The target is the hydrogenase maturation protease HydD.

Target sequence: MKILILGIGNVLFGDEGIGVHLANYLDEKYNFISDEHTVDVVDGGTLAQILIPIITDYDRVLLIDCVNVLDGDIGDVYSFDFDAVPDFITWQGSAHEVEMLQTLQMIEMLGDLPPVKIVGVIPYVIGEDTTFTITNEVLEASKTMEHSIINYLKDLKVETTLKNSGAILQEVARTSYLRGTQWY

Starting binder sequence: GKTSRALTVEVFEKNKDNPEDKGTWTRIVFDYEVDDDGEKTLKGIRIYRLDYDYNILSESAVRFN

Here is the predicted structure of the unmutated complex.
Amino acid sequence: MKILILGIGNVLFGDEGIGVHLANYLDEKYNFISDEHTVDVVDGGTLAQILIPIITDYDRVLLIDCVNVLDGDIGDVYSFDFDAVPDFITWQGSAHEVEMLQTLQMIEMLGDLPPVKIVGVIPYVIGEDTTFTITNEVLEASKTMEHSIINYLKDLKVETTLKNSGAILQEVARTSYLRGTQWY
Amino acid sequence: GKTSRALTVEVFEKNKDNPEDKGTWTRIVFDYEVDDDGEKTLKGIRIYRLDYDYNILSESAVRFN
């Protein structure tokens, strides 16, 4: 099987970039090893419609993103199948999440959507300012998100081994401007 | 024929009063039967409580006829 770990988010807005940051962090920290499967890690950014040909090329997709949950707290972690999203989880924290939901629904209507699992966290939402700093709440939650992702891969018979024990999520976030982001 | 499909939601809860408690998961599993037309019928709900390492602490189930 071809397995995709897809990071979604806006790296300019702190916690709202956590999906991208965590995907890049996991790709720096680990090797993913299987006799039968391949794992690709993709920085999905914010342009959901460009992701259609990417998503449809895989047999399994794990999305890392933000969620909004009524009465939930910053740093709360959820893991769910896309088709099971309950009414109390609102995947619409920003225009980007609305577009991603609409994109997945379109692929599903065409019959081309692989099984998609979302690992999500409630972010601290900043206003107009930009930052690459992740809040302490979401940094702590990222450990739980990482554990969930490793368990997802283990259930698919994919082993994770350390490649770089020195990887630091906040430093991955601070250097994200070097990855496909134009500063001009 | 008909096929079976399970769809899952997991919610993590951390015990803020005890830092040594790593937290627990609640796993809700929706068990569907899928017909040849792709129509899903909910046949049951299973609810698990799991420790941090996904060991089952308790389970319950409701089935629909």
């Amino acid at each position: 099987m071809k397995i995709l770990i897809l990071g979604i988010g806006n790296v300019l807005f702190g916690d709202e970039g956590i999906g991208v940051h965590l995907a890049n962090y996991l790709d720096e920290k680990y090797n993913f090893i299987s006799d039968e499967h391949t794992v690709d890690v993709v920085d999905g950014g914010t342009l959901a419609q460009i992701l259609i040909p990417i998503i449809t090329d895989y047999d399994r997709v794990l999305l890392i993103d933000c969620v909004n949950v009524l009465d939930g707290d910053i740093g709360d972690v959820y893991s769910f199948d896309f088709d099971a999203v309950p009414d109390f989880i609102t995947w619409q924290g920003s225009a980007h999440e609305v577009e991603m939901l609409q994109t997945l629904q379109m692929i599903e209507m065409l019959g081309d959507l692989p099984p998609v699992k979302i690992v999500g966290v409630i972010p601290y939402v900043i206003g107009e300012d930009t930052t690459f700093t992740i809040t302490n709440e979401v940094l702590e939650a990222s450990k739980t998100m990482e554990h969930s992702i490793i368990n997802y891969l283990k259930d698919l018979k994919v082993e994770t081994t350390l490649k770089n024990s020195g990887a630091i999520l906040q430093e991955v976030a601070r250097t994200s401007y070097l990855r496909g982001t134009q500063w001009y | 024929g008909k096929t079976s499909r399970a769809l899952t939601v997991e919610v993590f809860e951390k015990n803020k009063d005890n830092p040594e408690d790593k937290g627990t998961w609640t796993r809700i599993v929706f068990d569907y039967e899928v017909d040849d037309d792709g129509e899903k019928t909910l046949k049951g709900i299973r609810i698990y409580r799991l420790d941090y390492d996904y060991n089952i602490l308790s389970e319950s189930a409701v089935r629909f006829n």

All structures and binding outcomes described here were computed, and none is an experimental measurement.

The first candidate put glutamine in place of Arg5 and aspartate in place of Glu10, both on the binder's first strand. It outperformed the starting design in silico and became the current lead. Position 5 lost its salt bridge to the target's Asp83, but the binder's Lys40 formed one instead. Asp10 kept the packing and backbone hydrogen bonding to the target's Ser79, so the contacts did not clearly explain the gain.

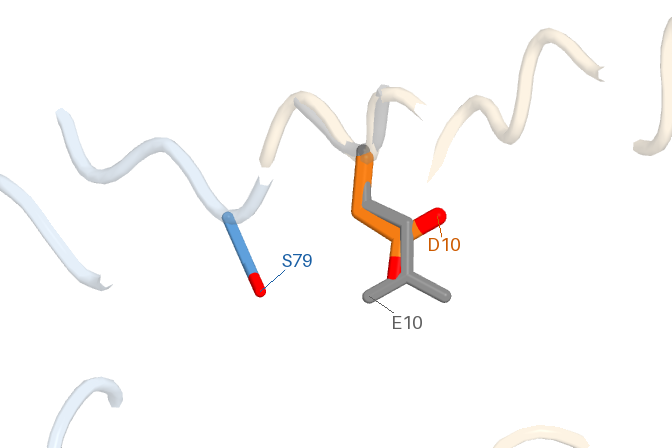
Aspartate in place of Glu10 beside Ser79, with the old side chain gray, the new one orange and target residues blue, as in all close-ups. Only one of the repeated predictions is pictured each time, with dashes for its possible hydrogen bonds; the text counts only contacts that most of the models share.

Methionine in place of Trp25, with histidine in place of Lys40, was predicted to be severely damaging. No reliable binding arrangement emerged. Trp25, on the second strand, had rested against the target's helical Thr144 and Ser148, and Lys40, on the third, had paired with its Asp83. Losing the broad ring, the dependable positive charge or both may have been responsible.

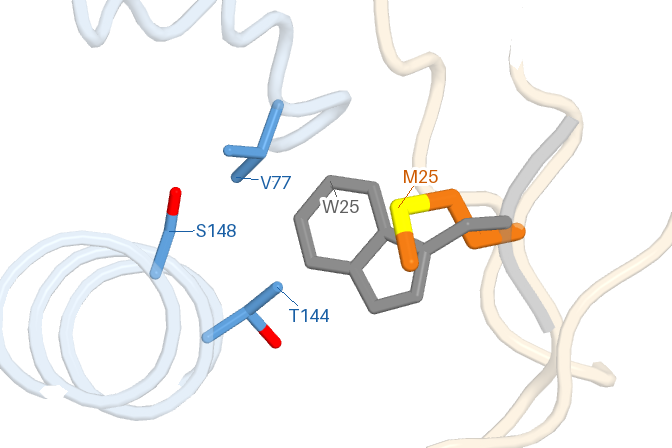
Methionine in place of Trp25, with the target's Val77, Thr144 and Ser148.

With serine in place of Asp53 and asparagine in place of Tyr54, the modelled interaction got much weaker. In this binder loop, Asp53 had hydrogen-bonded to the target's His147 and Tyr54 had lain against its Asn151. The smaller replacements only grazed those helix residues, and a new contact between the binder's Trp25 and the target's Val77 evidently did not compensate.

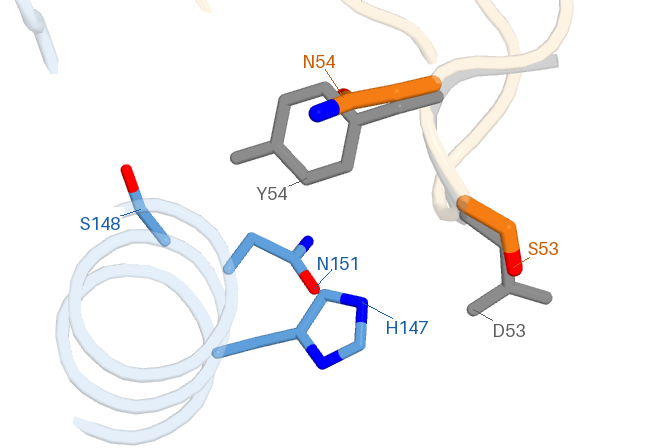
Asparagine in place of Tyr54 and serine in place of Asp53, near the target's His147, Ser148 and Asn151.

A candidate with isoleucine in place of Leu7 and phenylalanine in place of Tyr54 underperformed the current lead in silico. Ile7, on the first strand, still touched the target's Asp81, Asp83 and Ala84, while Phe54 kept Asn151 and added Ser148. These contacts offered no obvious reason for the decline.

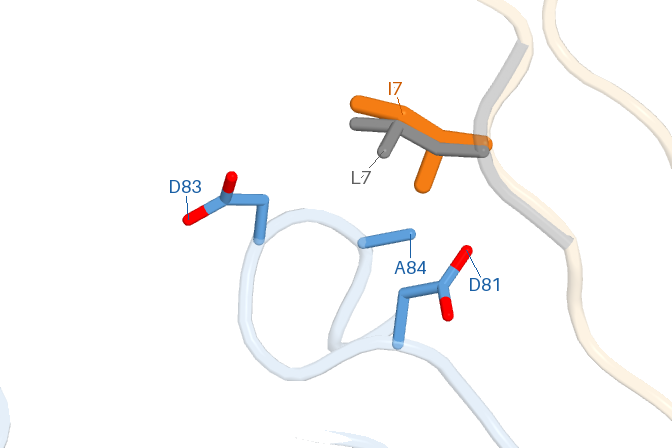
Isoleucine in place of Leu7, with the target's Asp81, Asp83 and Ala84.

Asparagine in place of Asp53 and lysine in place of Tyr54 gave what was expected to be a far weaker binder. The model could not place it with confidence. The loop had given up both the carboxylate that bonded to the target's His147 and the ring that covered its Asn151, again suggesting that at least one mattered.

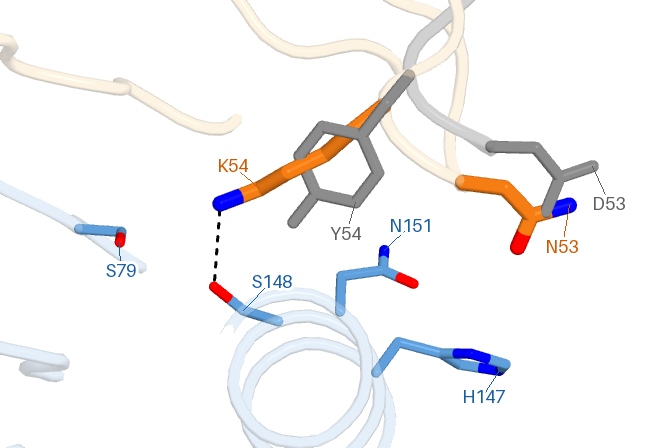
Lysine in place of Tyr54 and asparagine in place of Asp53, with the target's Ser79, His147, Ser148 and Asn151.

The next candidate had threonine in place of Ile28, arginine in place of Lys40, glutamate in place of Ser58 and lysine in place of Glu59. The set was predicted to be advantageous and was carried forward. Arg40 only brushed the target's Asp83, where lysine had made a salt bridge. The other positions, on the second and fourth strands, had no lasting target contact before or after, leaving the gain unexplained.

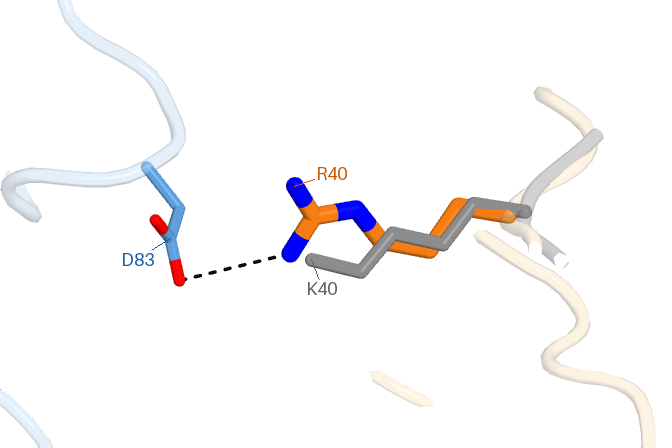
Arginine in place of Lys40, near the target's Asp83.

Alanine in place of Leu7, together with lysine in place of Asp53, underperformed badly in silico. Ala7 stayed against the target's Asp83 and Ala84 but no longer reached Asp81, and the binder's Gln5 gained a hydrogen bond to Asp83. Lys53 lost the bond to the target's His147, plausibly because an amine is a poor stand-in for a hydrogen-bond-accepting carboxylate.

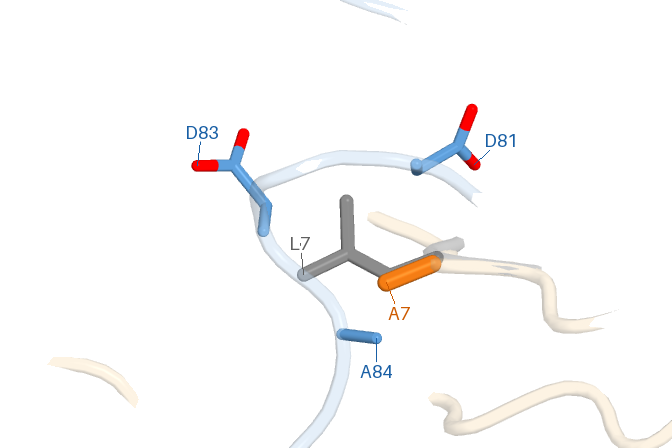
Alanine in place of Leu7, with the target's Asp81, Asp83 and Ala84.

Tyrosine in place of Phe12 and arginine in place of Lys16 were predicted to be tolerated, with no real change, and the current lead stayed. Tyr12 preserved the first strand's backbone bond to the target's Val77 and its packing on Val77 and Thr144. Arg16, in the following loop, kept the salt bridge to the target's Asp73 and added one to Asp76, without evident benefit.

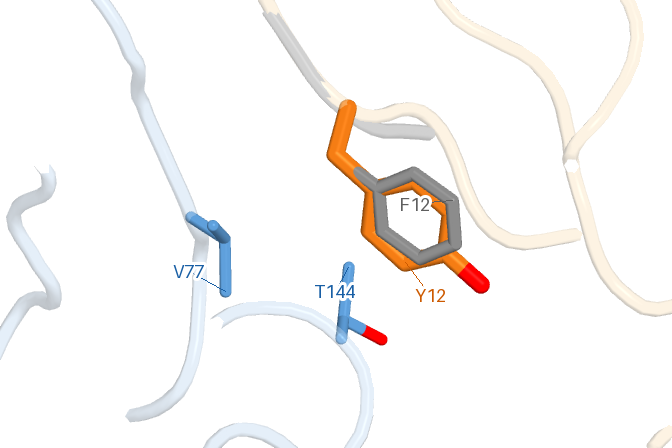
Tyrosine in place of Phe12, with the target's Val77 and Thr144.

Another candidate combined isoleucine in place of Asp10, tyrosine in place of both Val11 and Phe12, and asparagine in place of Trp25. The modelled interaction became far weaker. No dependable complex was found. These positions had met the target's Val77, Tyr78 and Ser79 and its helix. Since Tyr12 had just been tolerated, suspicion fell on the others, including the lost Trp25 ring.

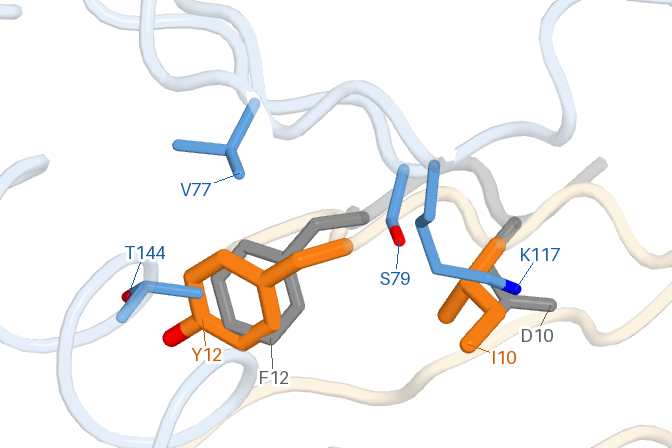
Isoleucine in place of Asp10 and tyrosine in place of Phe12, overlaid on the earlier design's pose, with the target's Val77, Ser79, Lys117 and Thr144.

With alanine in place of Leu7 and tryptophan in place of Phe12, the design was expected to be a stronger binder, and it became the current lead. Trp12 kept the old contacts, and its larger ring also reached the target's Ala141. Ala7 again let go of Asp81. Elsewhere, the binder's Gln5 and Tyr52 gained hydrogen bonds to the target's Asp83 and Thr144 respectively, and its Phe30 settled against Ala84. Neither substitution could be credited alone, but the result suggested that Lys53 had been the problem in the earlier Ala7 candidate.

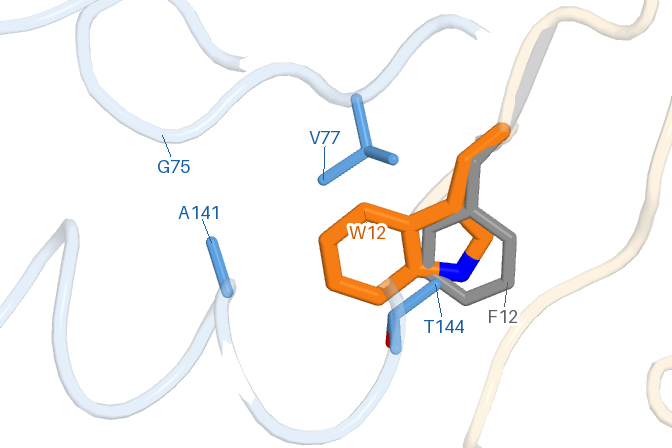
Tryptophan in place of Phe12, with the target's Gly75, Val77, Ala141 and Thr144.

Threonine in place of Asp10 and asparagine in place of Lys16 were together predicted to be highly damaging. Thr10 held the backbone bond to the target's Ser79 but lost the packing, and neutral Asn16 could not replace the salt bridge to Asp73. The binder's Trp25 also left the target's Ser148.

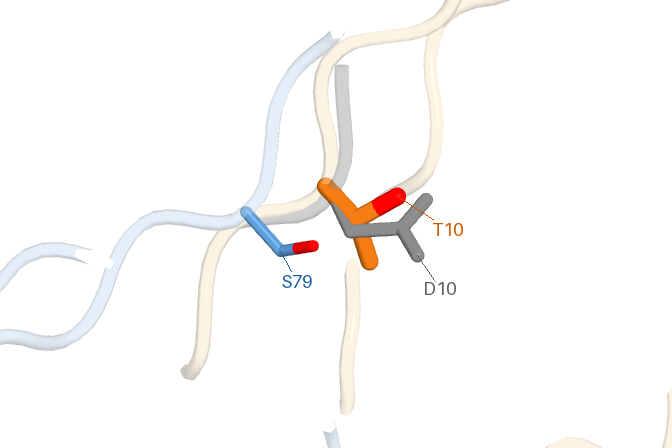
Threonine in place of Asp10, beside the target's Ser79.

The modelled interaction got much weaker with histidine in place of Lys14, leucine in place of Lys16, asparagine in place of Tyr32 and glutamate in place of Tyr54. His14, at a previously unengaged loop position, gained contacts with the target's Gly75 and Asp76. However, Leu16 lost the target's Asp73, Asn32 on the second strand lost Val85, and Glu54 only skimmed the helix. The lost charge and rings probably outweighed the gains.

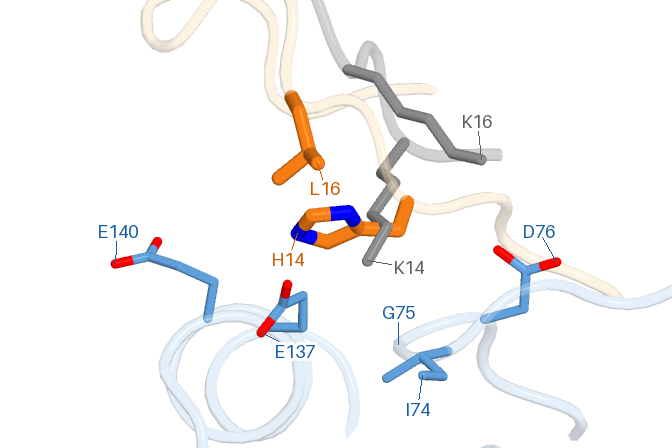
Histidine in place of Lys14 and leucine in place of Lys16, with the old binder overlaid on the new pose, near the target's Ile74, Gly75, Asp76, Glu137 and Glu140.

Glycine in place of Asp10 and serine in place of Tyr52 produced a candidate that greatly underperformed in silico. Its position on the target was uncertain. Glycine may have loosened the strand paired with the target's Ser79, while serine removed a loop ring that had covered the target's Thr144 and His147.

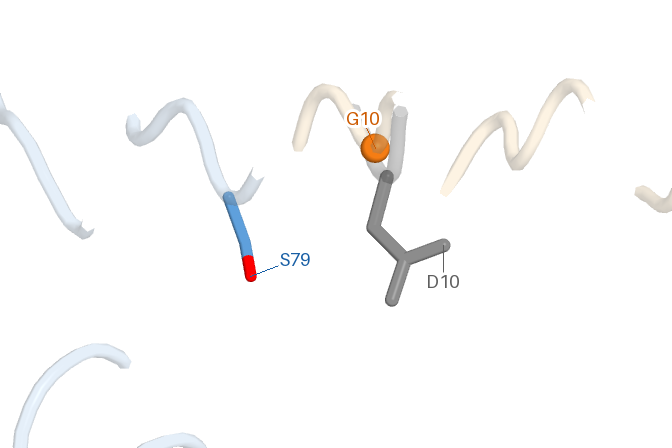
Glycine in place of Asp10, beside the target's Ser79.

A design with serine in place of Gln5, glutamate in place of Lys16, proline in place of Asp53 and glutamine in place of Tyr54 was expected to bind far more weakly. Ser5 lost the bond to the target's Asp83, and Glu16 brought a probably repulsive negative charge near Asp73. The altered loop hardly reached the target's Asn151, and its hydrogen bonds to His147 from position 53 and the Tyr52 backbone disappeared.

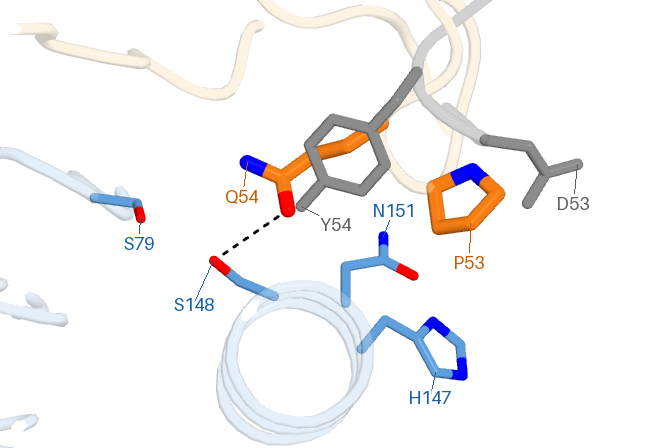
Glutamine in place of Tyr54 and proline in place of Asp53, with the target's Ser79, His147, Ser148 and Asn151.

Glutamine in place of Lys16 and phenylalanine in place of Tyr32 weakened the modelled interaction sharply. The binder sat differently, with Phe32 against the target's Tyr78 instead of Val85. Gln16 had no stable partner, consistent with a need for positive charge opposite the target's Asp73, although the missing Tyr32 hydroxyl may also have contributed.

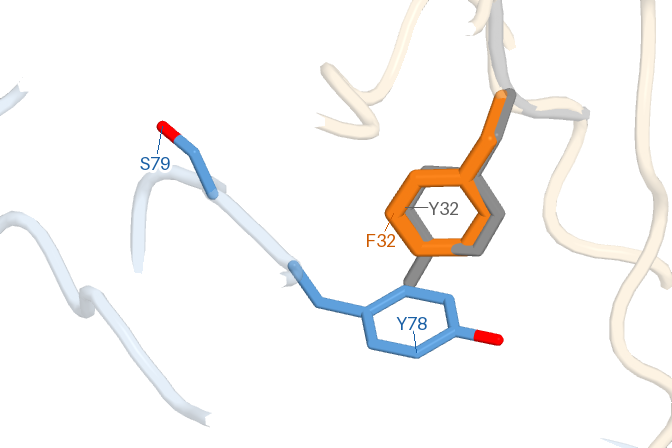
Phenylalanine in place of Tyr32, with the old binder overlaid on the new pose, near the target's Tyr78 and Ser79.

Methionine in place of Arg40, paired with histidine in place of Tyr54, was predicted to be very damaging. In the current lead, Arg40 hydrogen-bonded to the backbone of the target's Asp83, which methionine's nonpolar side chain could not do. His54 made only marginal contact with the target's Asn151, and the binder's Phe30 came away from Ala84.

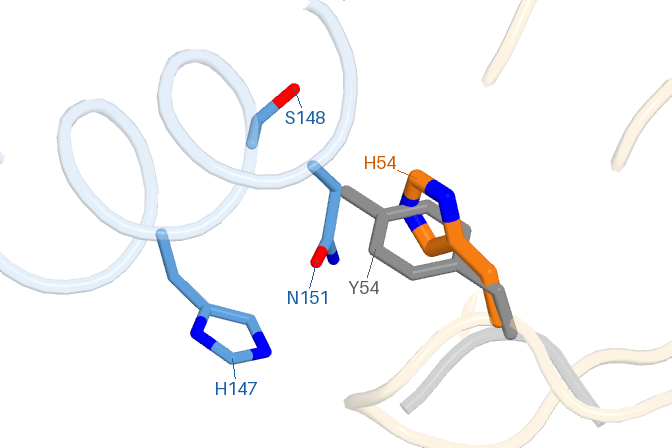
Histidine in place of Tyr54, with the target's His147, Ser148 and Asn151.

Alanine in place of Asp10 and phenylalanine in place of Tyr52 made for a weaker expected binder. Ala10 retained only the backbone bond to the target's Ser79. Phe52 still covered the target's Thr144 and His147 but lacked the hydroxyl to bond to Thr144. Either loss could have outweighed a new hydrogen bond from the binder's Thr8 to the target's Asp81.

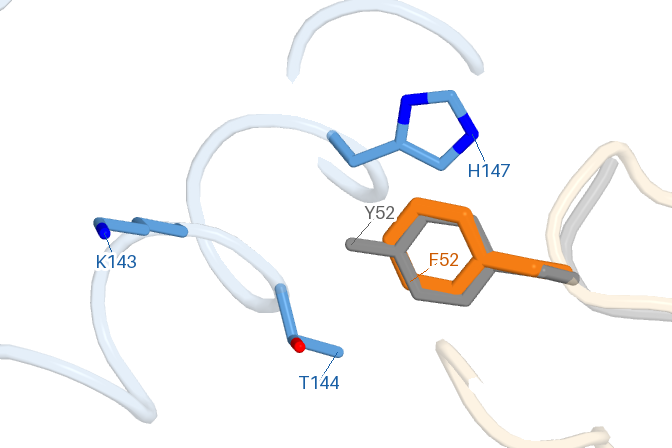
Phenylalanine in place of Tyr52, with the target's Lys143, Thr144 and His147.

A candidate with methionine in place of Ala7 and glutamine in place of Lys14 underperformed in silico. Position 14 had no persistent target contact either way. Met7 regained the target's Asp81, but the binder's Gln5 lost Asp83 and its Phe30 lost Ala84. Both contacts had appeared with Ala7, suggesting that a small side chain left them room.

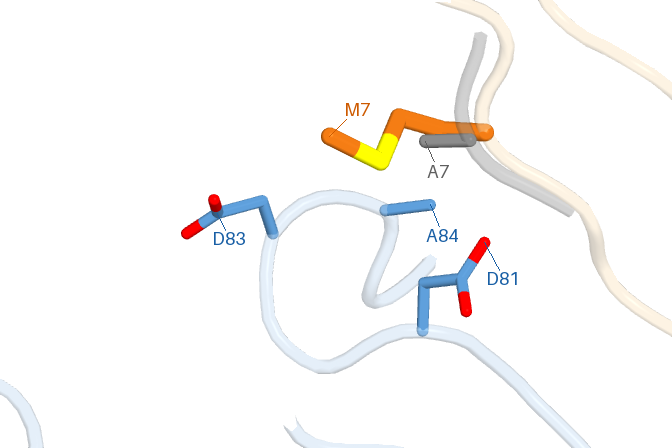
Methionine in place of Ala7, with the target's Asp81, Asp83 and Ala84.

The best design overall was the lead that introduced Trp12. It also carried Gln5, Ala7, Asp10, Thr28, Arg40, Glu58 and Lys59, had a confidently modelled interface, and was expected to be a far stronger binder than the starting design.

Final binder sequence: GKTSQAATVDVWEKNKDNPEDKGTWTRTVFDYEVDDDGERTLKGIRIYRLDYDYNILEKSAVRFN

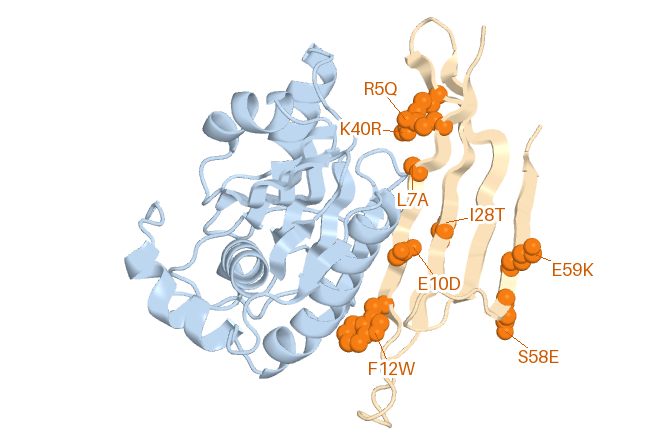
The whole final complex, with the target pale blue, the binder pale orange and side chains that differ from the start as orange spheres.

The predictions favored a binder strand whose positions 8, 10 and 12 paired backbone to backbone with the target's Asp81, Ser79 and Val77. Along it, they favored small Ala7, Asp10 and a large aromatic at 12, with Val9 and Val11 against target aromatics. The target's helix was best served by the binder's Trp25, Tyr52 and Tyr54 rings and by Asp53 bonding to His147. Its acidic loops suited lysine or arginine at binder position 16, opposite Asp73, and the hydrogen-bond donors Gln5 and Arg40 at Asp83, with the binder's Phe30 and Tyr32 covering nearby Ala84 and Val85.

Substitutions always came in groups, so these individual preferences remained inferences. The predictions argued against removing the positive charge at 16 or 40, replacing Asp10 or Asp53, or giving up the aromatic side chains that faced the helix.